Client: The target is a thioredoxin-dependent peroxiredoxin from Bacteroidota.

Target sequence: MALKATTPAPDFTLPSTEGPDFTLSQTAAGKPLILYFYPKDFTRGCTKEACEFRDQFEFFRKQDIPVWGISRDSVETHHRFRQHHKLPFHLLADEQGTVASLYKATVPLLPLTLRVTYLLDKHHTIVGVYDNMFGAEKHIQQMIDTIRQGSHAADHALKL

Starting minibinder: MTTDEFKELLLEYVKGYFDDPDDVELEDLPDDDVDRIFARTKQELASGNAKGSYLIAIRRVPAQ

Folding the sequences together gives this model.
């Protein structure tokens, strides 16, 4: 099962399309962010999710909440995926699935990355967890609704 | 059952964790993990707890 809200987000370092490496505690120091884990670049479901984040990018930009996608694909594949779909955000290469495992975003028996989205506050505490049982669009819309409406169980945590 | 046959069975089990089963392919299953899971599955079958079913035995393999 995914990490729960109120959990400190584990620190990690991964190669990024922004280059050089992304280290959560350094690159995103003092900033809220979205970490979304997904199975693989260029599949139908993962393309749909990435394009939905792209289409909603202005909302996240206005909230000053950076988006970072994470899959097992190489940085080279991520660059092609970003360019092909004109994604305005960057991607992280978790080739061994180690970070997905650390975030409990893997299949139980195998280091294969599942679709899980985490919203982190400026202290890098997990304040939202979105498990995609019903499609990529529901992840993103549910997170947007929570941020926009200011739900009080999540609001003090979303004081990003 | 051969390793290749087991790999196909494991793929069908794993697809159940994906909202789009096309997000995972046979080539995505690492060989070392397949071998480990196959060995554990055979142990579960030998114990009798899986009643001769590979799928029941796979469900009994501990998570990583």
């Amino acid at each position: 099962m995914a990490l729960k809200a109120t959990t400190p987000a584990p620190d990690f370092t991964l190669p990024s399309t922004e280059g050089p490496d992304f280290t959560l505690s350094q690159t995103a120091a003092g900033k809220p962010l979205i970490l979304y884990f997904y199975p693989k670049d260029f599949t139908r479901g993962c393309t749909k999710e990435a394009c939905e984040f792209r289409d909603q990018f202005e909302f996240f930009r206005k909230q000053d909440i950076p988006v970072w996608g994470i899959s097992r694909d190489s940085v080279e594949t991520h660059h092609r995926f970003r360019q092909h779909h004109k994604l305005p955000f960057h991607l992280l290469a978790d080739e061994q699935g180690t970070v997905a495992s650390l975030y409990k975003a893997t299949v139980p028996l195998l280091p294969l990355t599942l679709r899980v989205t985490y919203l982190l506050d400026k202290h890098h505490t997990i304040v939202g967890v979105y498990d995609n049982m019903f499609g990529a669009e529901k992840h993103i819309q549910q997170m947007i609704d929570t941020i926009r409406q200011g739900s009080h169980a999540a609001d003090h945590a979303l004081k990003l | 059952m051969t390793t290749d046959e087991f790999k196909e069975l494991l793929l069908e089990y794993v697809k159940g964790y994906f909202d789009d089963p096309d997000d995972v392919e046979l080539e995505d299953l690492p060989d070392d993990d397949v071998d480990r899971i196959f060995a554990r599955t055979k142990q579960e079958l030998a114990s009798g707890n899986a009643k001769g079913s590979y799928l029941i035995a796979i469900r009994r393999v501990p998570a990583q």

Consultant: All structures and changes in binding here come from computer predictions, not laboratory measurements.

Client: What does the swap P30V do to the binder?

Consultant: It is predicted to bind far worse. Loop residue P30 only grazes target L110, and with valine the binder has no reliable placement. A branched side chain may suit this loop poorly, though that is an inference.

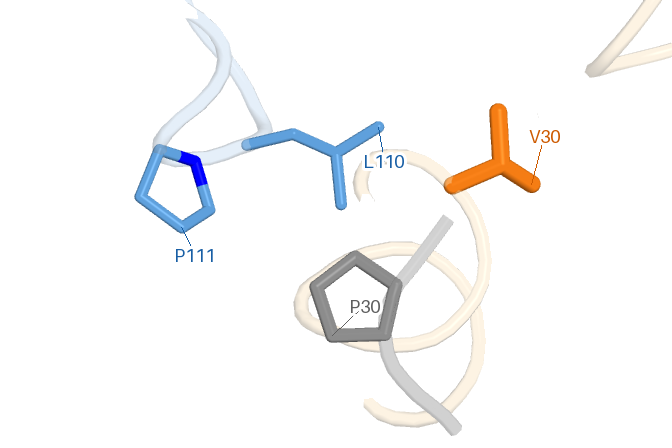
P30V overlaid on the earlier pose, with the old side chain gray, the new one orange, and target L110 and P111 blue. Each close-up shows one of several predicted models, with close polar atoms joined by dashes; the text follows the consensus of the predictions, so the two can differ.

Client: How about V61L, in the third helix?

Consultant: Predicted binding is about the same, so the starting design remains the current lead. Valine and leucine both rest against target L109, and the extra carbon appears to add little to that hydrophobic contact.

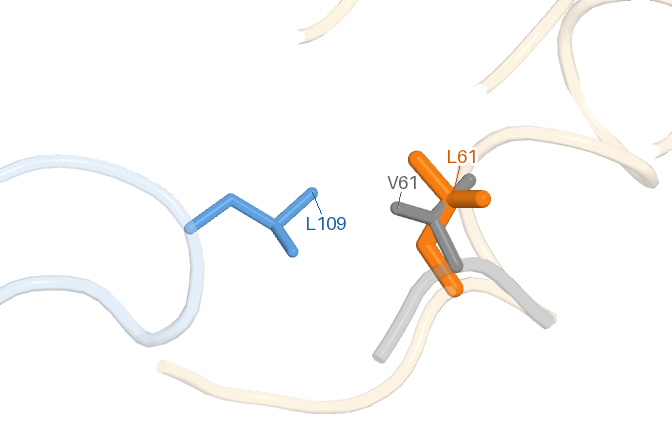
V61L beside target L109.

Client: And L10W+V24A together?

Consultant: This candidate is predicted to bind much worse. Binder L10, in the first helix, lightly touches target L110, while loop residue V24 brushes target L112. Afterward, no dependable pose emerges. Bulky tryptophan could crowd the fold, or alanine could leave a gap, but the pair doesn't separate those possibilities.

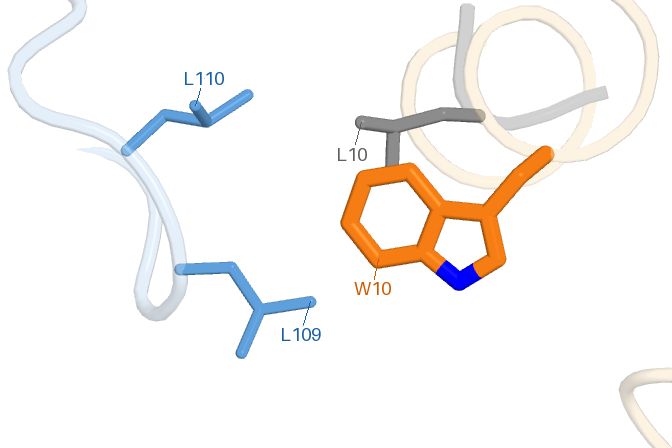
L10W overlaid on the earlier pose, near target L109 and L110.

Client: What happens with A63E?

Consultant: The design is predicted to bind worse. A63, at the end of the binder's third helix, sits against target P108, whereas glutamate finds no lasting partner. A charged group is probably a poor match for that nonpolar ring.

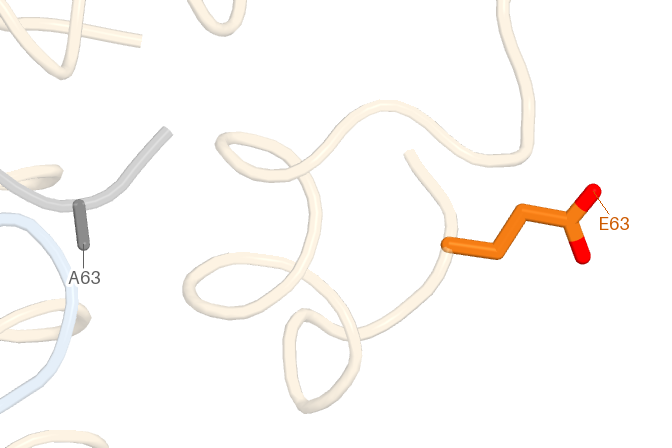
A63E, with the old binder overlaid on the new pose.

Client: How does D19E+E25Y fare?

Consultant: It is predicted to bind worse than the current lead. In the binder's long loop, E19 keeps the salt bridge to target R115 and adds contact with target G135. Y25, however, only skims target K40, where glutamate forms a salt bridge. Losing that charge pair is a plausible cause, although neither swap appears alone.

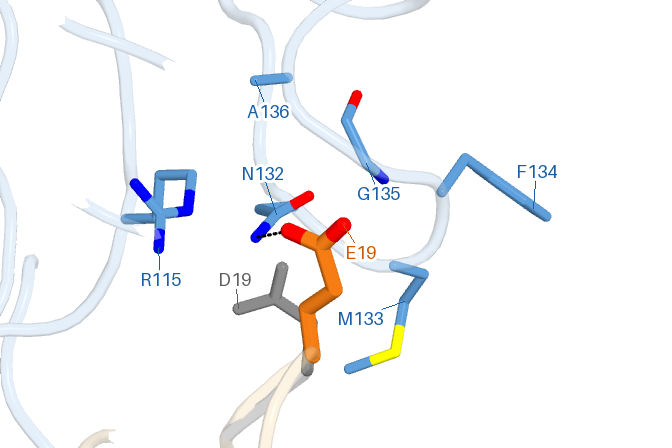
D19E with target R115 and the stretch from N132 to A136.

Client: What about D33Y, in the second helix?

Consultant: There is essentially no predicted change, and the swap isn't kept. Tyrosine lies against target L110, as aspartate does, and also reaches target P111. Meanwhile, binder R36 loses its hydrogen bond to the backbone of target L109, and binder A63 leaves target P108. The gain and losses may cancel.

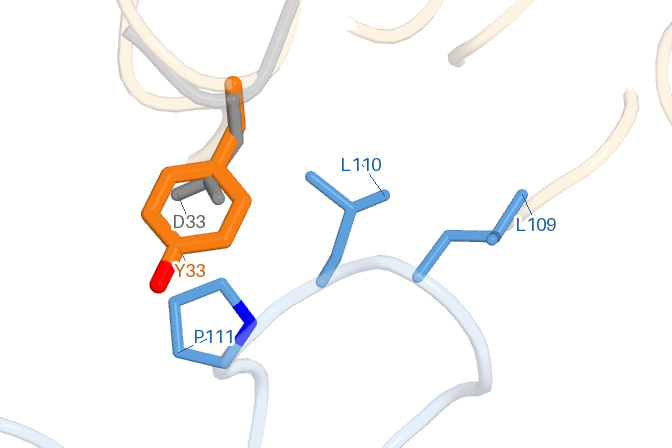
D33Y alongside target L109, L110 and P111.

Client: Where does V14L+D19R land?

Consultant: It is predicted to bind far worse. In the first helix, L14 retains valine's contact with target V107 and extends to target L112. R19 replaces a salt bridge to target R115 with a positive charge beside that same arginine. Binder D20 also loses its bridge to target R44, and binder A63 its contact with target P108. Repulsion seems the likeliest problem, but V14L could contribute.

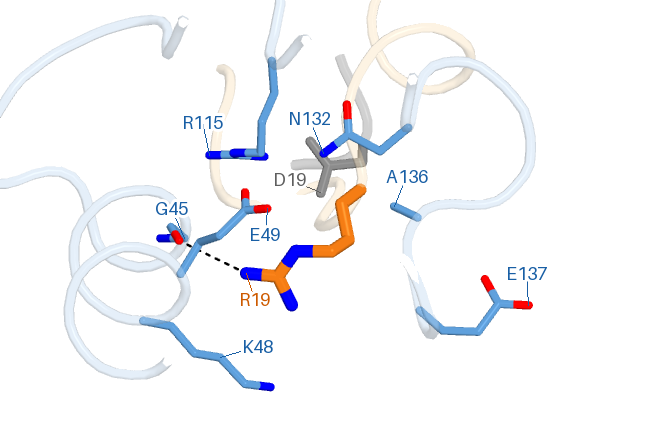
D19R among target residues including K48, E49, R115 and E137.

Client: And the combination E25D+I58F?

Consultant: That pair is predicted to bind worse. The shorter acid at loop position 25 still pairs with target K40. In the third helix, F58 presses against target L109, which isoleucine hardly reaches, but binder V61 loses its hold there. Binder L10 and D33 gain contacts with target L110 and P111, respectively. These mixed changes don't clearly explain the decline.

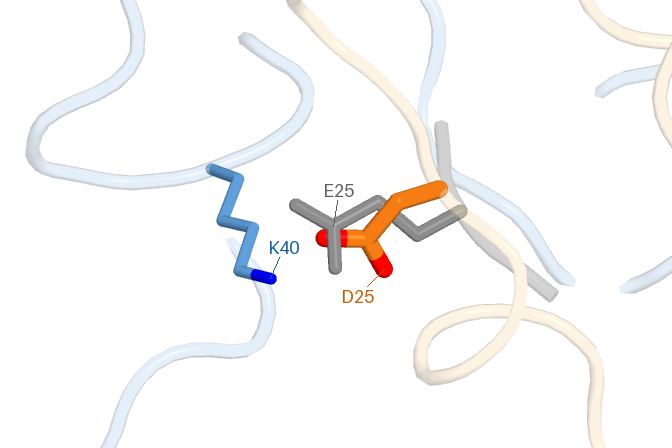
E25D next to target K40.

Client: What comes of L29Y?

Consultant: The candidate is predicted to bind much worse. Loop residue L29 lies at the edge of target L110 and L112, and the tyrosine version cannot be placed with confidence. Its larger ring and polar hydroxyl may fit badly beside those leucines.

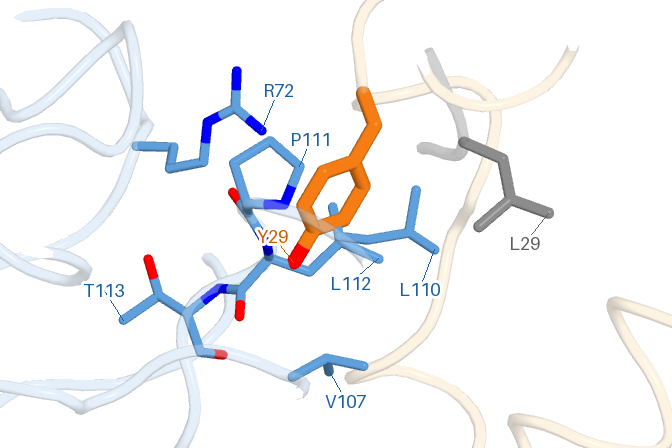
L29Y overlaid on the earlier pose, near target R72, L110, P111 and L112.

Client: Suppose the swaps are L10Y+I37M?

Consultant: Then the design is predicted to bind far worse. In the current lead, I37 in the second helix nestles against target L109 and L110, and binder L10 just reaches L110. The candidate has no trustworthy pose to compare. Both candidates with an aromatic at position 10 fare poorly, suggesting limited room, but each carries a second swap.

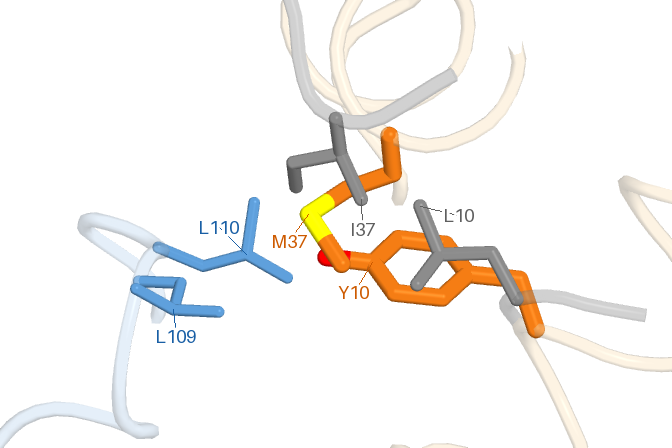
L10Y+I37M with target L109 and L110.

Client: What does V61F give?

Consultant: A design that is predicted to bind worse. Phenylalanine fails to keep valine's contact with target L109. Binder I37 also parts from L109, and A63 from target P108, although binder L10 and P30 settle against target L110 and P111. Since leucine is tolerated here, the rigid aromatic ring may be the wrong shape for this spot.

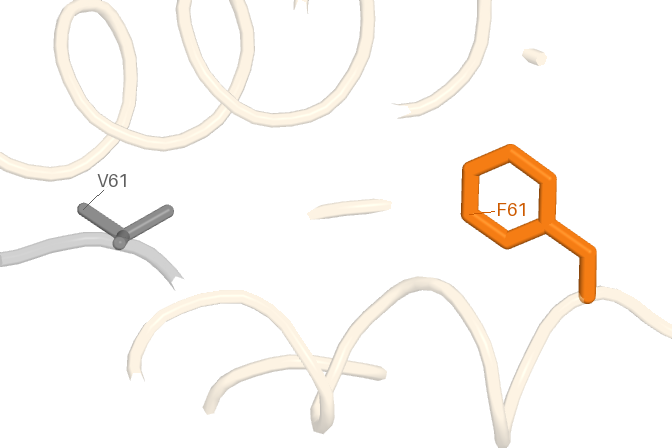
V61F, with the old binder overlaid on the new pose.

Client: How does D23E+Q64V compare?

Consultant: It is predicted to bind better and becomes the current lead. Loop residue E23 keeps the contact with target P39 and the salt bridge to target R115, trading a hydrogen bond to target T43 for contact with target C46. Neighboring binder D22 now meets T43 and hydrogen-bonds to the backbone of target R44.

At the binder's tip, V64 preserves the backbone hydrogen bond with target P108 and adds nonpolar contact with target L109. The longer acid, the more hydrophobic tip or both could account for the gain.

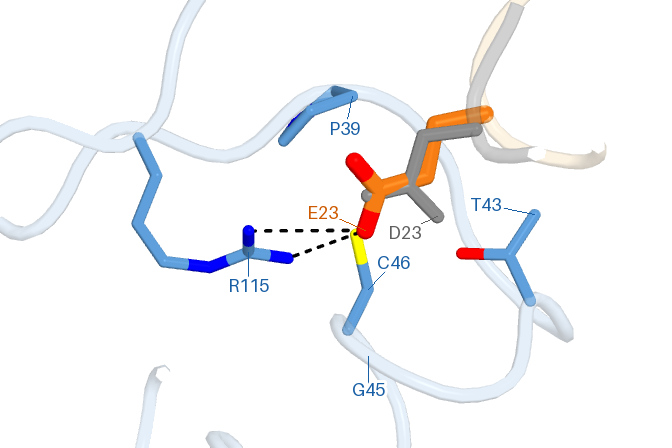
D23E with target P39, T43, G45, C46 and R115.

Client: From that design, what about E25I+I58V?

Consultant: This one is predicted to bind far worse. In the current lead, E25 has only a glancing contact with target K40, as does I58 with target L109. The candidate has no convincing pose, and such light contacts don't explain so large a drop. Putting a branched hydrophobic residue into an acidic loop might disturb it, but I58V can't be ruled out.

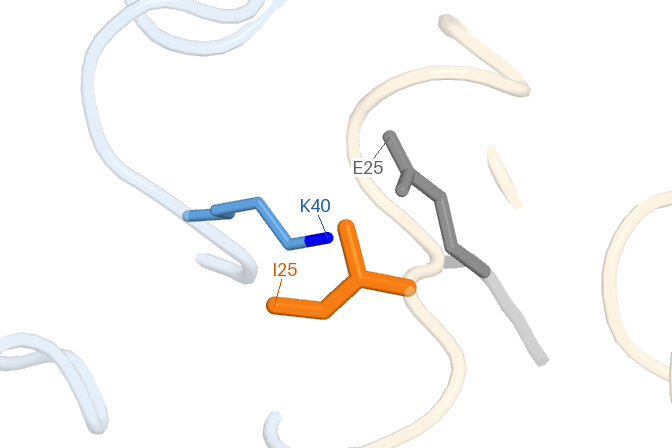
E25I overlaid on the earlier pose, beside target K40.

Client: What is the effect of P62F?

Consultant: The candidate is predicted to bind better, so F62 is carried forward. Proline at this third-helix position scarcely reaches target L109, while phenylalanine lies across target P108 and L109. Covering that nonpolar patch probably outweighs the losses elsewhere: binder Y13 leaves L109, D22 leaves target T43, and D20 loses a hydrogen bond to the backbone of target G45.

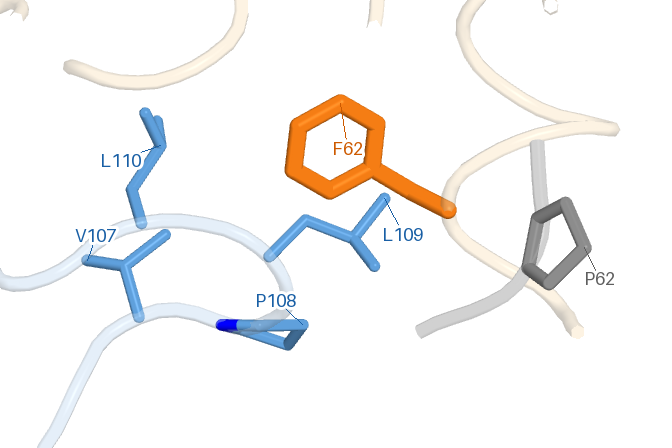
P62F near target V107 through L110, with the old binder overlaid on the new pose.

Client: And F18W, just after the first helix?

Consultant: Tryptophan there is predicted to bind worse. Binder F18 sits among target P39, V107 and L114. W18 keeps those partners, adds target L112 and hydrogen-bonds to the backbone of target T113. Binder E23 also gains a hydrogen bond to target T43, but binder V14 loses V107. The larger ring may displace its neighbor, so extra contacts need not mean a better fit.

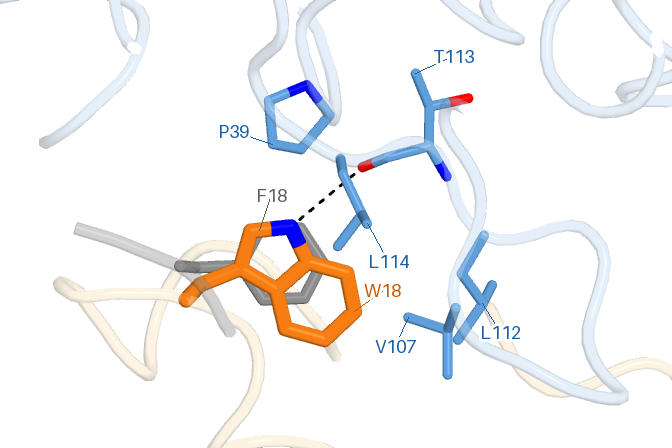
F18W among target P39, V107, L112, T113 and L114.

Client: What about F18L at the same position?

Consultant: It too is predicted to bind worse. Leucine holds on to target P39 but loses target V107 and L114. Binder D22 regains target T43 and the R44 backbone, and E23 regains target C46, apparently without compensating. With both a larger and a smaller residue falling short, phenylalanine looks well sized for this hydrophobic site.

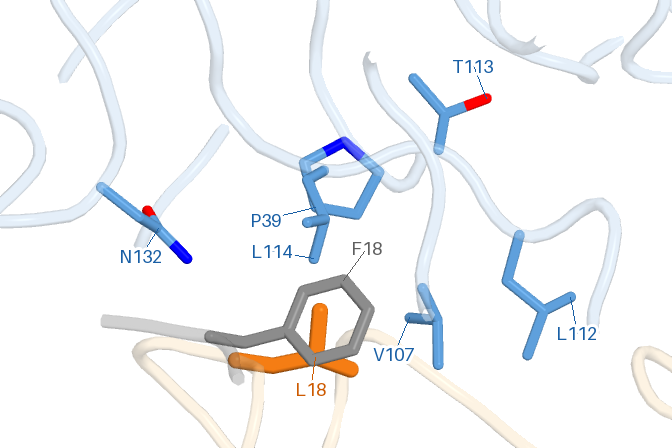
F18L among target residues including P39, V107 and L114.

Client: How does R40H, in the binder's second helix, turn out?

Consultant: Predicted binding is about level, and the current lead stands. The arginine only brushes target L109, and histidine makes no consistent contact. Binder I37 also slips off L109, at little apparent cost. This position seems peripheral to the interface.

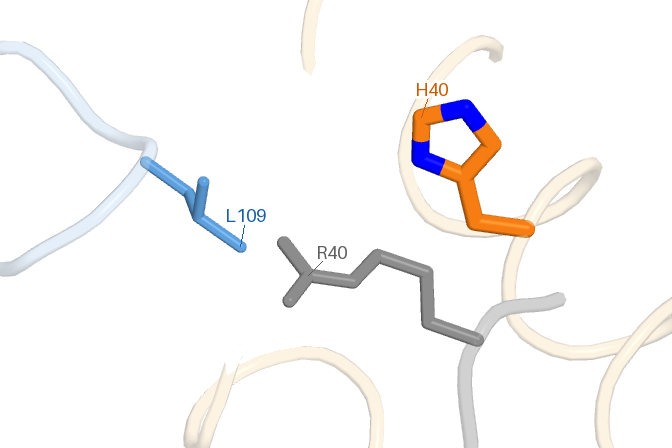
Binder swap R40H near target L109.

Client: What does P30A do?

Consultant: With alanine, the design is predicted to bind better, making it the current lead. The contacts don't explain why: proline's contact with target P111 disappears, alanine has no stable partner, and binder I37 loses target L109. Perhaps a small, less constrained residue lets the loop settle where branched valine does not, although P30V belongs to a different background, the starting design.

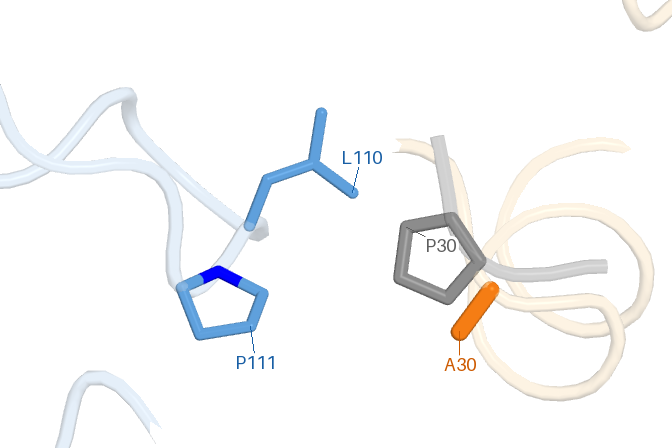
P30A near target L110 and P111.

Client: And V14Q+V24G?

Consultant: That candidate is predicted to bind far worse and is dropped. Binder V14 rests on target V107 and L110, while V24 lightly touches target K40 and L112. After the swaps, the binding arrangement is uncertain. Glutamine brings a polar group to a hydrophobic contact, and glycine may loosen the loop; either could be responsible.

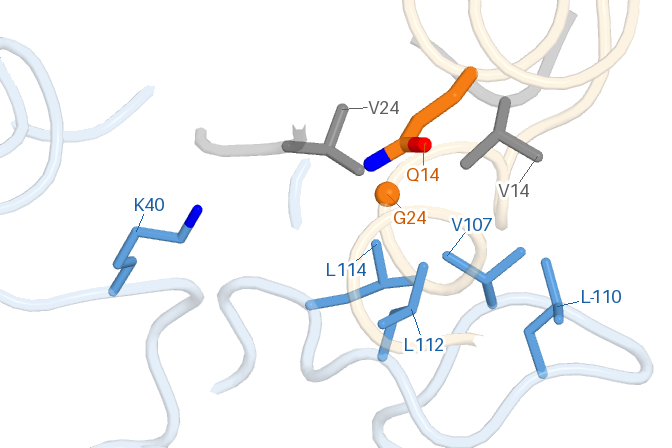
V14Q+V24G overlaid on the earlier pose, with target K40, V107, L110, L112 and L114.

Client: Which design comes out best overall?

Consultant: The one carrying D23E+P30A+P62F+Q64V. It is predicted to bind far better than the starting design, with a confidently modelled interface.

Final sequence: MTTDEFKELLLEYVKGYFDDPDEVELEDLADDDVDRIFARTKQELASGNAKGSYLIAIRRVFAV

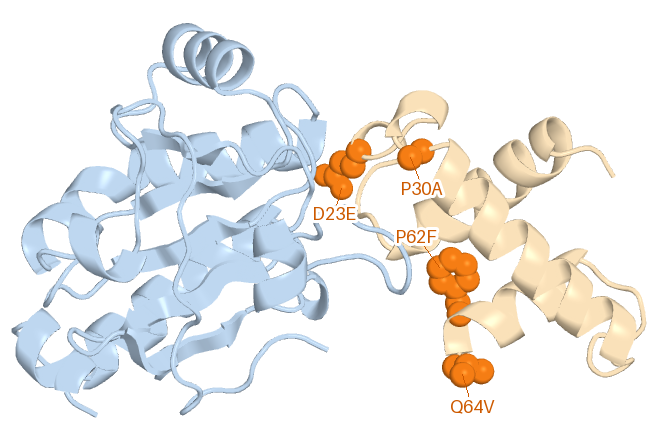
The whole final complex, with the target pale blue, the binder pale orange, and the side chains of D23E+P30A+P62F+Q64V as orange spheres.

Client: So what does this target want from a binder?

Consultant: The predictions favor well-fitted hydrophobic cover for the target loop from V107 to L114. Binder F18 sits among target P39, V107 and L114, and is preferred over leucine or tryptophan. Binder F62 covers target P108, L109 and L110. Binder V14, Y17, L29, D33 and I37 supply the surrounding packing, and R36 hydrogen-bonds to the backbone of target L109.

They also favor an acidic binder loop facing the target's positive charges: D19 and E23 pair with target R115, and E25 and D28 with target K40. Alanine is the preferred residue among those tried at binder position 30, while E23 and V64 are supported only as a pair.

The predictions argue against valine at binder position 30, tyrosine at 29, phenylalanine at 61 and glutamate at 63. More tentatively, because the evidence comes from paired swaps, they discourage a positive charge at 19, an uncharged residue at 25, a polar one at 14, aromatics at 10 and anything smaller than valine at 24.